# Mutating a nanobody against a DUF411 domain-containing protein

The target was a DUF411 domain-containing protein: MQIDRRAVLVAIGAAVAIGGRGRAEDKPLVTVYKDPSCDCCDAWIGHIEGAGFPTKVVQTAGMSELKFNLRVPYTVRACHTAIVADYLVEGHVPAEAIVRLLAEKPVLKGGLAVPGMPVGSPGMEMPGTAPEEYDVLLFGDGEPRRFMRFRGGERI

The starting nanobody, numbered sequentially along its chain: QVQLQESGGGLVQPGGSLRLSCAASGDFFDELIVGWYRQAPGHQRELVAVKYIIRRTDYTESVKGRFTISRDNARKMVYLQMNSLKPEDTAVYYCNALPVYADDEIGDLPNYWGQGTQVTVSS

A model of the two together, with the target as the first chain:
């Protein structure tokens, strides 16, 4: 398997050569764990990459066990689980919320979640169906709480 | 396949300190949840500390504030700094690793264990 060699080389080597040349927006790697058959997870990854995040995709049939081992609370669980800058990002979280999380750098044992698969959230766009309103939750320090609220892909 | 080897155990007086080390071999160390467990004679093995691949570290209540788990992914090392040691801390200490996901198989994730290192706090 030589796919990881390029990702490793980018993380190790590229930061030395080019950093700081008018770009302050190098975004951290988003590692995404997903079931091999999850198409909406792939669509979400597309949104995250479109916002400038590099991604690494790990496919596993054992998503429930992974969420248990990473201490993803049952009440916030969604289809996929991602890690960015050592924060959890659970489900179809809009990239804007991830950017805000990384800017605020809260001290907690979790991250952001969009429970379930709300229609219209990033990767869950359904032509001909009105998008849902949903919360992006911050979790890992007491009870989960609203971090941001969206309707489809738009913050409200 | 992951192999784990502990070191740094020994005899120490109450109030003293020890630092345990665990060297890991094998691939994908930075995708392993790592931890320390301990077992006193006649007791079940109990969790001491767990360090996840995210911003989460958990400790059993009796060691909070005295023990610190850390990891060095570049060197594939896990550490347990043990301060303010008490006779109740006397046990064999085991390094543990658990993958966060199953590769291509359905089933339980393997737990990897070291052989253990003895910590004895005199009383």
């Amino acid at each position: 398997m030589q796919i990881d060699r390029r990702a490793v080389l980018v993380a190790i080597g590229a930061a030395v050569a080019i950093g700081g040349r008018g770009r302050a927006e190098d975004k951290p790697l988003v590692t995404v764990y997903k079931d091999p058959s999850c198409d909406c997870c792939d669509a979400w990854i597309g949104h995250i990459e479109g916002a400038g995040f590099p991604t690494k995709v790990v496919q596993t049939a054992g998503m429930s066990e992974l969420k248990f081992n990473l201490r993803v609370p049952y009440t916030v669980r969604a289809c996929h689980t991602a890690i960015v800058a050592d924060y959890l990002v659970e489900g179809h979280v809009p990239a804007e919320a991830i950017v805000r999380l990384l800017a605020e750098k809260p001290v907690l044992k979790g991250g952001l979640a969009v429970p379930g698969m709300p229609v219209g959230s990033p990767g869950m766009e359904m032509p001909g169906t009105a998008p849902e309103e949903y919360d992006v939750l911050l979790f890992g320090d007491g009870e989960p709480r609203r971090f941001m609220r969206f309707r489809g892909g738009e913050r409200i | 396949q992951v192999q784990l080897q502990e070191s740094g155990g020994g005899l120490v007086q109450p109030g003293g300190s020890l630092r345990l080390s665990c060297a890991a071999s094998g691939d994908f160390f930075d995708e392993l949840i790592v931890g320390w467990y301990r077992q006193a004679p006649g007791h079940q093995r109990e969790l001491v500390a767990v360090k996840y691949i995210i911003r989460r570290t958990d400790y059993t209540e009796s060691v909070k504030g005295r023990f610190t788990i850390s990891r060095d992914n570049a060197r594939k090392m896990v550490y347990l700094q043990m301060n303010s040691l008490k006779p109740e801390d006397t046990a064999v200490y085991y390094c543990n690793a658990l993958p966060v996901y199953a590769d291509d198989e359905i089933g339980d994730l393997p737990n990897y264990w070291g052989q253990g290192t003895q910590v004895t706090v005199s009383s």

All structures and binding outcomes described here were predicted by computation rather than measured.

## Step 1. Glutamate in place of Leu98

Compared with the starting design, the binder carrying glutamate in place of Leu98 showed a loss of predicted affinity. This CDR3 leucine had only grazed target Asn69, and glutamate found no lasting partner. So small a contact hardly explained the loss, though a new charge may have disturbed the loop's base. The starting design remained the running best.

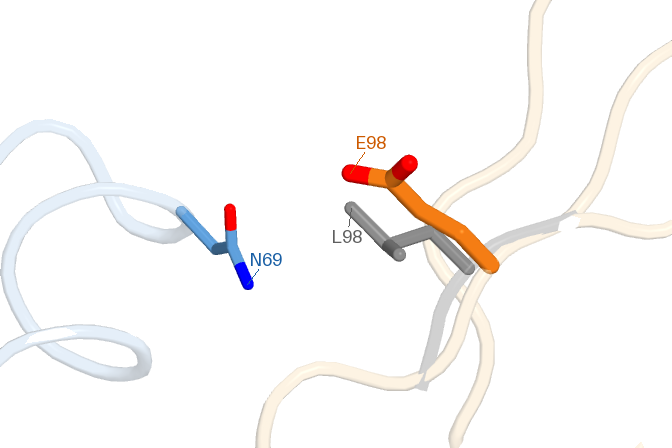
Glutamate (orange) in place of binder Leu98 (gray), with target Asn69 (blue). Here and below, any dashes link polar atoms that lie close in one sampled model; the text counts only contacts that most of the models share.

## Step 2. Proline in place of Ala102

Given proline in place of Ala102, the binder was predicted to hold the target more tightly. The CDR3 alanine had brushed target Thr60, whereas proline settled against target Gly62 and Glu65. Its ring offered more nonpolar surface and restricted the backbone, either of which could have helped. This design became the running best.

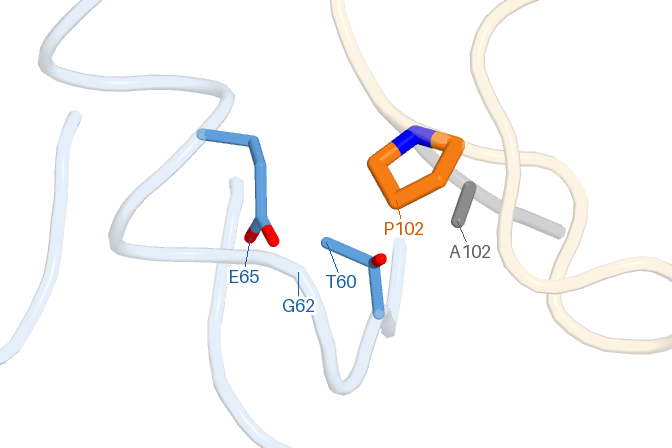
Proline in place of binder Ala102, with target Thr60, Gly62 and Glu65.

## Step 3. Glutamate in place of Arg55

With glutamate in place of Arg55, predicted binding fell. The CDR2 arginine had rested against target Asp86, and their backbones had shared a hydrogen bond. Glutamate kept the contact but lost the bond, and its negative charge probably suited the neighboring aspartate poorly. The mutation was discarded.

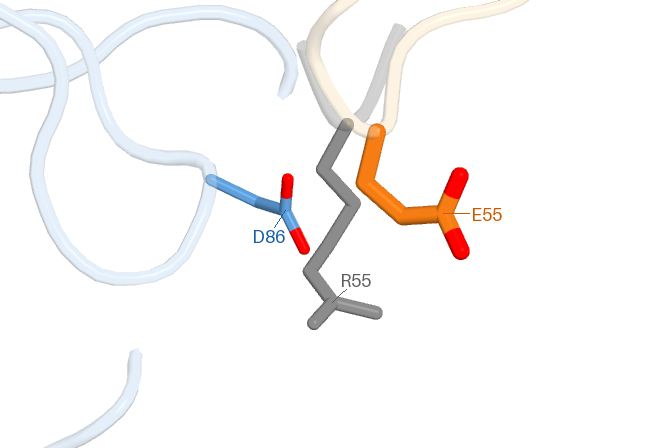
Glutamate in place of binder Arg55, with target Asp86 and the old binder laid onto the new pose.

## Step 4. Arginine in place of Tyr101

The mutation to arginine in place of Tyr101 largely spared predicted affinity. At this CDR3 position, both residues lay against target Tyr33, Val58, Thr60 and Leu66, suggesting that arginine's long side chain could stand in for the ring. Elsewhere, binder Glu31 exchanged its salt bridge with target Lys56 for a hydrogen bond to target Tyr33. The running best kept Tyr101.

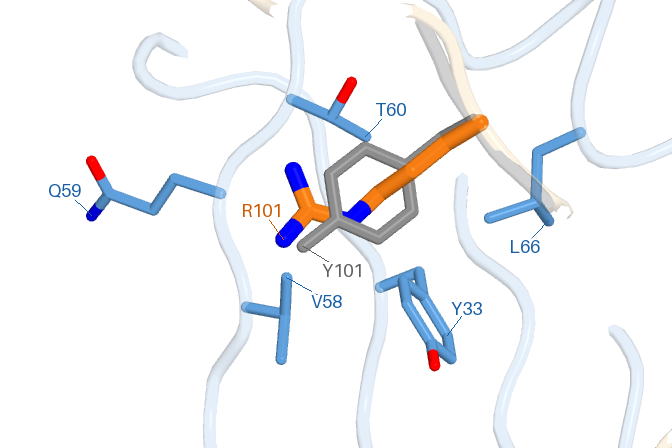
Arginine in place of binder Tyr101, with target Tyr33, Val58, Gln59, Thr60 and Leu66.

## Step 5. Isoleucine in place of Leu109

In this binder, isoleucine in place of Leu109 did not appreciably alter modelled binding. The CDR3 leucine had skimmed target Glu65 and Asn69, while isoleucine sat more fully against Glu65. Rearranging a hydrocarbon beside these polar residues apparently offered little, and leucine stayed.

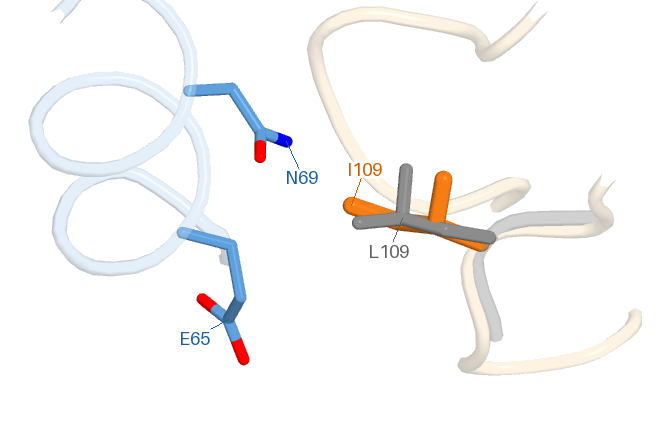
Isoleucine in place of binder Leu109, with target Glu65 and Asn69.

## Step 6. Aspartate in place of Tyr52

In comparison to the running best, the binder carrying aspartate in place of Tyr52 lost predicted affinity. The CDR2 tyrosine had both leaned on target Arg71 and hydrogen-bonded to it. Aspartate formed a salt bridge instead, and the pose shifted. Binder Asp58 also paired with Arg71, while binder Arg56 left it and bonded to the backbones of target Leu70 and Lys109.

These gains apparently could not offset the missing ring and the broken links from binder Glu31 to target Lys56 and from binder Arg55 to the backbone of target Asp86. Tyr52 was retained.

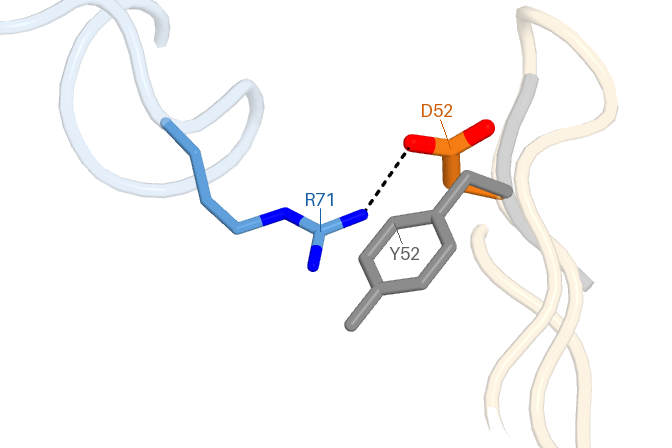
Aspartate in place of binder Tyr52, with target Arg71 and the old binder laid onto the new pose.

## Step 7. Leucine in place of Ile33

Given leucine in place of Ile33, the binder was predicted to hold the target far more loosely. The CDR1 isoleucine had pressed against target Asn69, but the variant could not be placed reliably, leaving no new contacts to examine. Since the two residues are isomers, side-chain shape presumably mattered. The mutation was dropped.

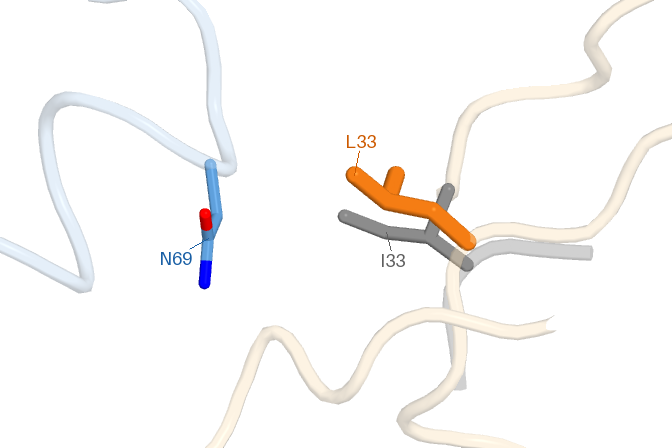
Leucine in place of binder Ile33, with target Asn69.

## Step 8. Valine in place of Leu109

With valine in place of binder Leu109, predicted binding stayed roughly level. Like leucine, valine made only glancing contact with target Glu65 and Asn69. Together with the isoleucine result, this suggested a peripheral position tolerant of different aliphatic shapes. The running best was unchanged.

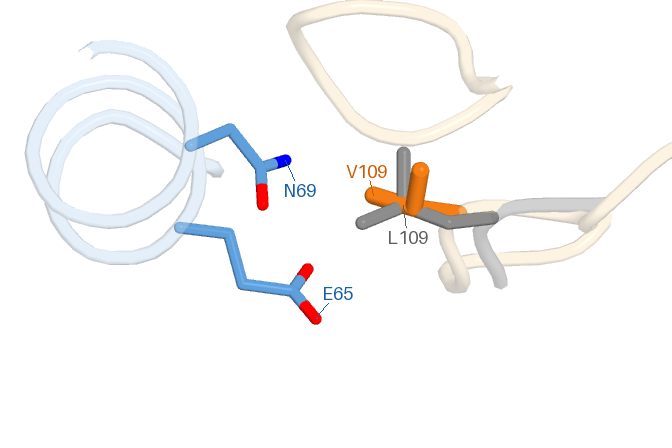
Valine in place of binder Leu109, with target Glu65 and Asn69.

## Step 9. Threonine in place of Glu31

The mutation to threonine in place of Glu31 severely compromised predicted affinity. The CDR1 glutamate had formed a salt bridge with target Lys56, and the variant yielded no dependable complex. Short, neutral threonine could not supply that bridge, but this was at most a partial explanation, because the bridge had vanished without evident cost in step 4. Glu31 was kept.

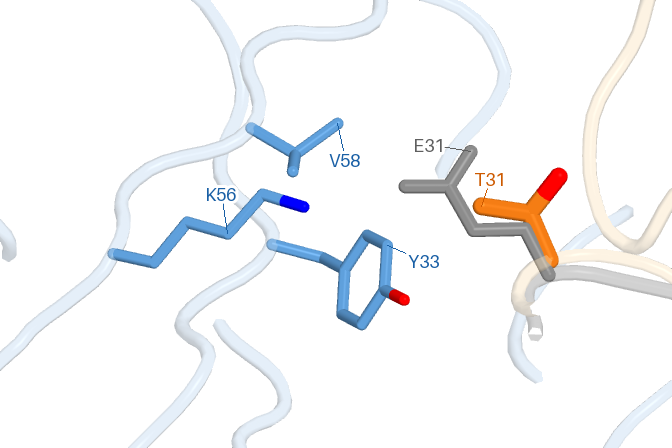
Threonine in place of binder Glu31, with target Tyr33, Lys56 and Val58.

## Step 10. Phenylalanine in place of Arg55

In this binder, phenylalanine in place of Arg55 reduced computed binding. Where arginine had engaged target Asp86, the ring lay against target Leu88, Lys109 and Gly110. Binder Ile54 moved from target Leu88 to Tyr87, and binder Tyr52 lost its hold on target Arg71. Binder Val100 and Asp104 gained contact with target Asn69 and Thr60, respectively, but the disruption of CDR2 seemingly weighed more. Arg55 stayed.

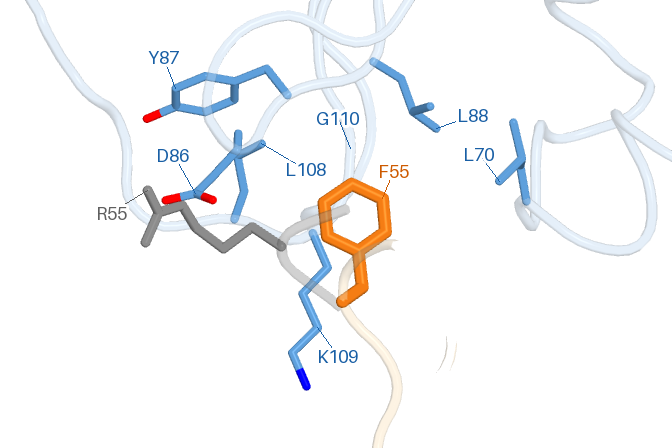
Phenylalanine in place of binder Arg55, with target residues including Asp86, Leu88, Lys109 and Gly110.

## Step 11. Aspartate in place of Arg55

Relative to the running best, the binder carrying aspartate in place of Arg55 showed lower predicted affinity. Aspartate still touched target Asp86 and bonded to it through its own backbone, but the bond between the two backbones was gone, as was the salt bridge from binder Glu31 to target Lys56. As with glutamate, repulsion between neighboring acids probably contributed. The mutation was not carried forward.

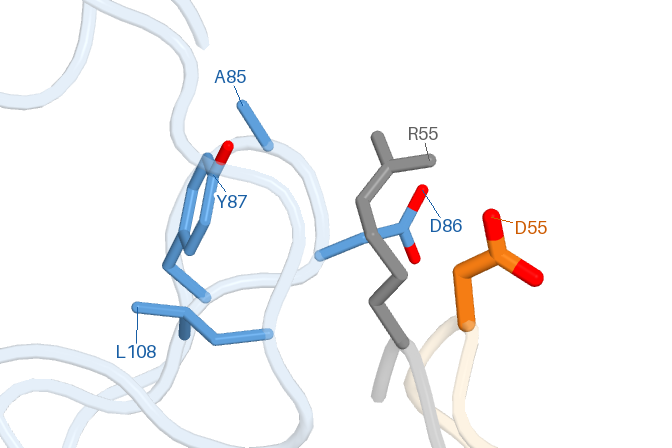
Aspartate in place of binder Arg55, with target Ala85, Asp86, Tyr87 and Leu108.

## Step 12. Tyrosine in place of Arg55

Given tyrosine in place of Arg55, the binder was expected to bind much more loosely. No trustworthy pose replaced the one in which arginine met target Asp86, so contacts could not explain why tyrosine fared worse than phenylalanine. The losses with both acids and both aromatics suggested a preference for a flexible, positive side chain. Arginine was again retained.

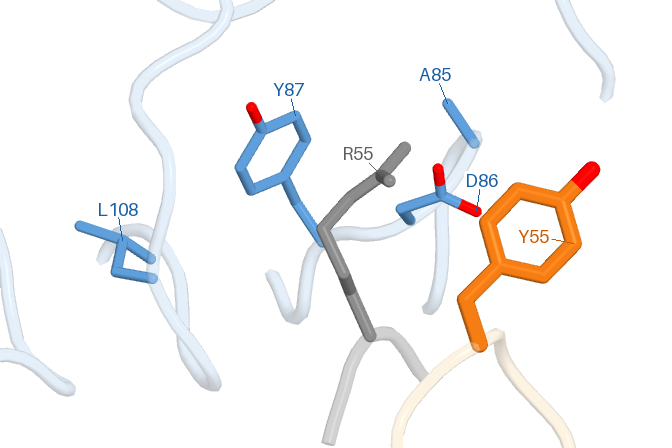
Tyrosine in place of binder Arg55, with target Ala85, Asp86, Tyr87 and Leu108.

## Step 13. Tyrosine in place of Arg56

With tyrosine in place of Arg56, modelled binding fell. This CDR2 arginine had lain along target Arg71 and Lys109, close to the like charge of Arg71. Tyrosine kept both contacts without that charge, yet the backbone bond between binder Arg55 and target Asp86 disappeared. Its loss may have outweighed any relief from repulsion, and Arg56 stayed.

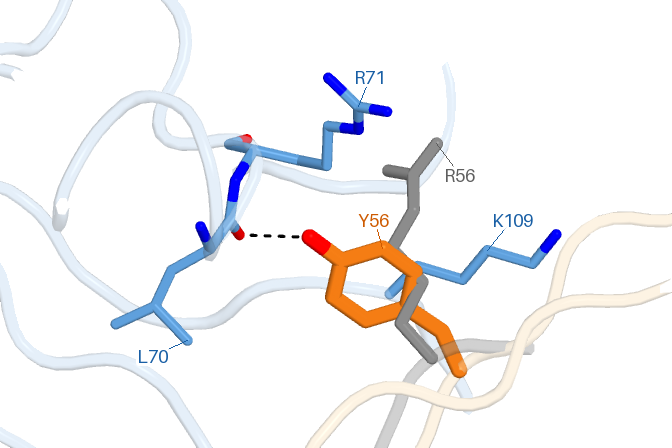
Tyrosine in place of binder Arg56, with target Leu70, Arg71 and Lys109.

## Step 14. Tyrosine in place of Ile54

The mutation to tyrosine in place of Ile54 greatly boosted predicted affinity. The CDR2 isoleucine had nestled against target Ile83 and Leu88. Tyrosine preserved those contacts, reached target Leu70 and hydrogen-bonded to its backbone. The likely advantage was a ring that covered more of the hydrophobic patch while its hydroxyl satisfied a polar backbone group.

Next door, binder Arg55 gained a further hydrogen bond from its backbone to target Asp86 and a contact with target Lys109. The improvement came even though binder Arg56 approached the like charge of Lys109 and binder Glu31 lost its salt bridge with target Lys56. This design, still carrying Pro102, became the running best.

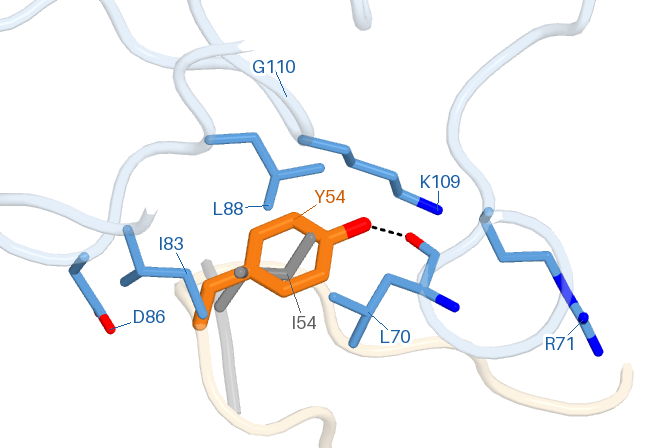
Tyrosine in place of binder Ile54, with target residues including Leu70, Ile83, Asp86, Leu88 and Lys109.

## Step 15. Glutamine in place of Thr57

In this binder, glutamine in place of Thr57 sharply reduced predicted binding. The CDR2 threonine had hydrogen-bonded through its backbone to target Lys109, and the variant's position on the target was uncertain. Glutamine has the same backbone, so that contact alone did not explain the loss; the β-branched threonine may have steadied the local conformation. The mutation was discarded.

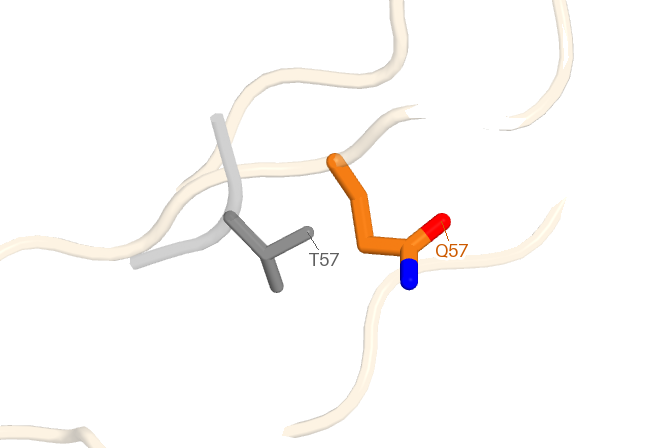
Glutamine in place of binder Thr57, with no target residue near enough to be drawn.

## Step 16. Leucine in place of Tyr54

Compared with the running best, the binder carrying leucine in place of Tyr54 showed a large loss of predicted affinity. Leucine touched target Ile83, Asp86 and Leu88 but gave up both the contact and the hydrogen bond with target Leu70. Binder Arg55 also lost its hydrogen bonds to Asp86 and its contact with target Lys109. Like isoleucine, leucine apparently lacked the reach and polar tip that suited this site. Tyr54 was kept.

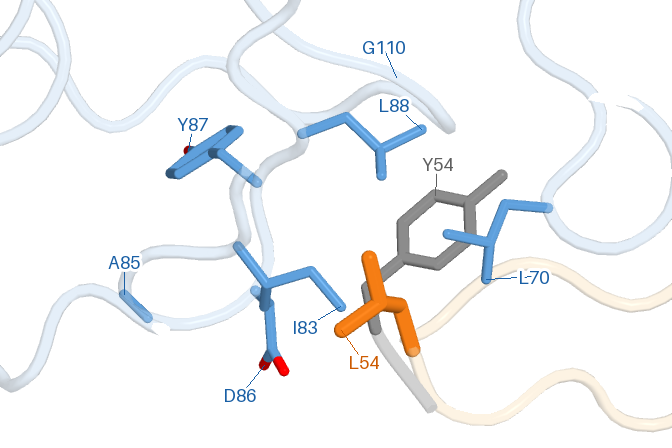
Leucine in place of binder Tyr54, with target residues including Leu70, Ile83, Asp86 and Leu88.

## Step 17. Tyrosine in place of Gly107

Given tyrosine in place of Gly107, the binder was computed to hold the target far more loosely. This CDR3 glycine had made no persistent target contact, and the variant gave no reliable pose, so contacts offered no explanation. Glycine may have permitted a bend that a bulky residue could not. The running best stood.

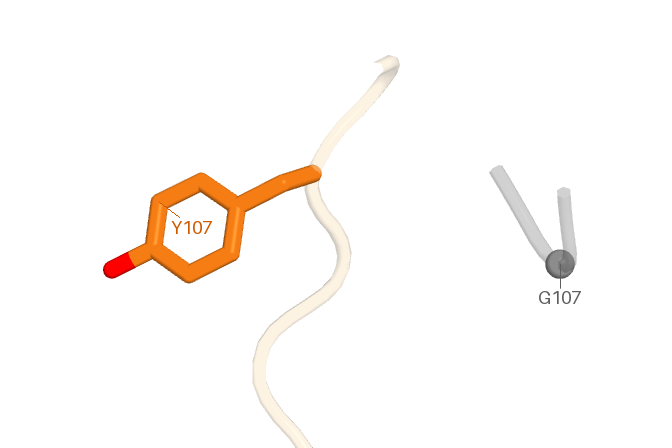
Tyrosine in place of binder Gly107, with the variant laid onto the earlier design's pose and no target residue near enough to be drawn.

## The final design and what the target favored

The overall best design came from step 14 and carried tyrosine in place of Ile54 and proline in place of Ala102. Its interface was modelled with confidence, and its predicted binding far exceeded that of the starting nanobody.

Final sequence: QVQLQESGGGLVQPGGSLRLSCAASGDFFDELIVGWYRQAPGHQRELVAVKYIYRRTDYTESVKGRFTISRDNARKMVYLQMNSLKPEDTAVYYCNALPVYPDDEIGDLPNYWGQGTQVTVSS

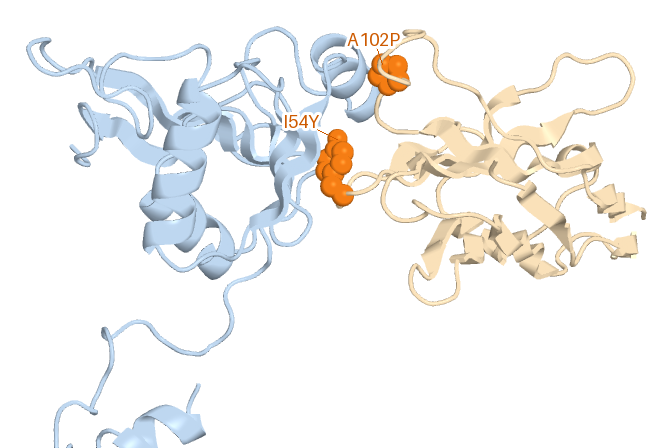
The whole final complex, with the target pale blue, the binder pale orange and the changed side chains, Tyr54 and Pro102, as orange spheres.

The predictions favored an interface centered on the binder's CDR2. Position 54 did best with a hydroxyl-bearing ring that spanned target Leu70, Ile83 and Leu88 and bonded to the Leu70 backbone, beside the untested hydrophobic contact of binder Ile53. Tyrosine was preferred at binder position 52, against target Arg71, and arginine at 55 and 56, with the backbone link to target Asp86 intact. Binder Thr57 and the untested Asp58 held target Lys109 through a backbone hydrogen bond and a salt bridge, respectively.

In CDR3, the predictions favored proline at 102, against target Gly62 and Glu65. They accepted tyrosine or arginine at 101 and leucine, isoleucine or valine at 109. Binder Val100, never varied, covered target Leu66 and Leu70.

They argued against acids at binder positions 52, 55 and 98, aromatic rings at 55 and 56, and aliphatic residues at 54. They also favored preserving binder Glu31, Ile33, Thr57 and Gly107, where the single replacement tried at each was very costly despite sparse or absent target contacts.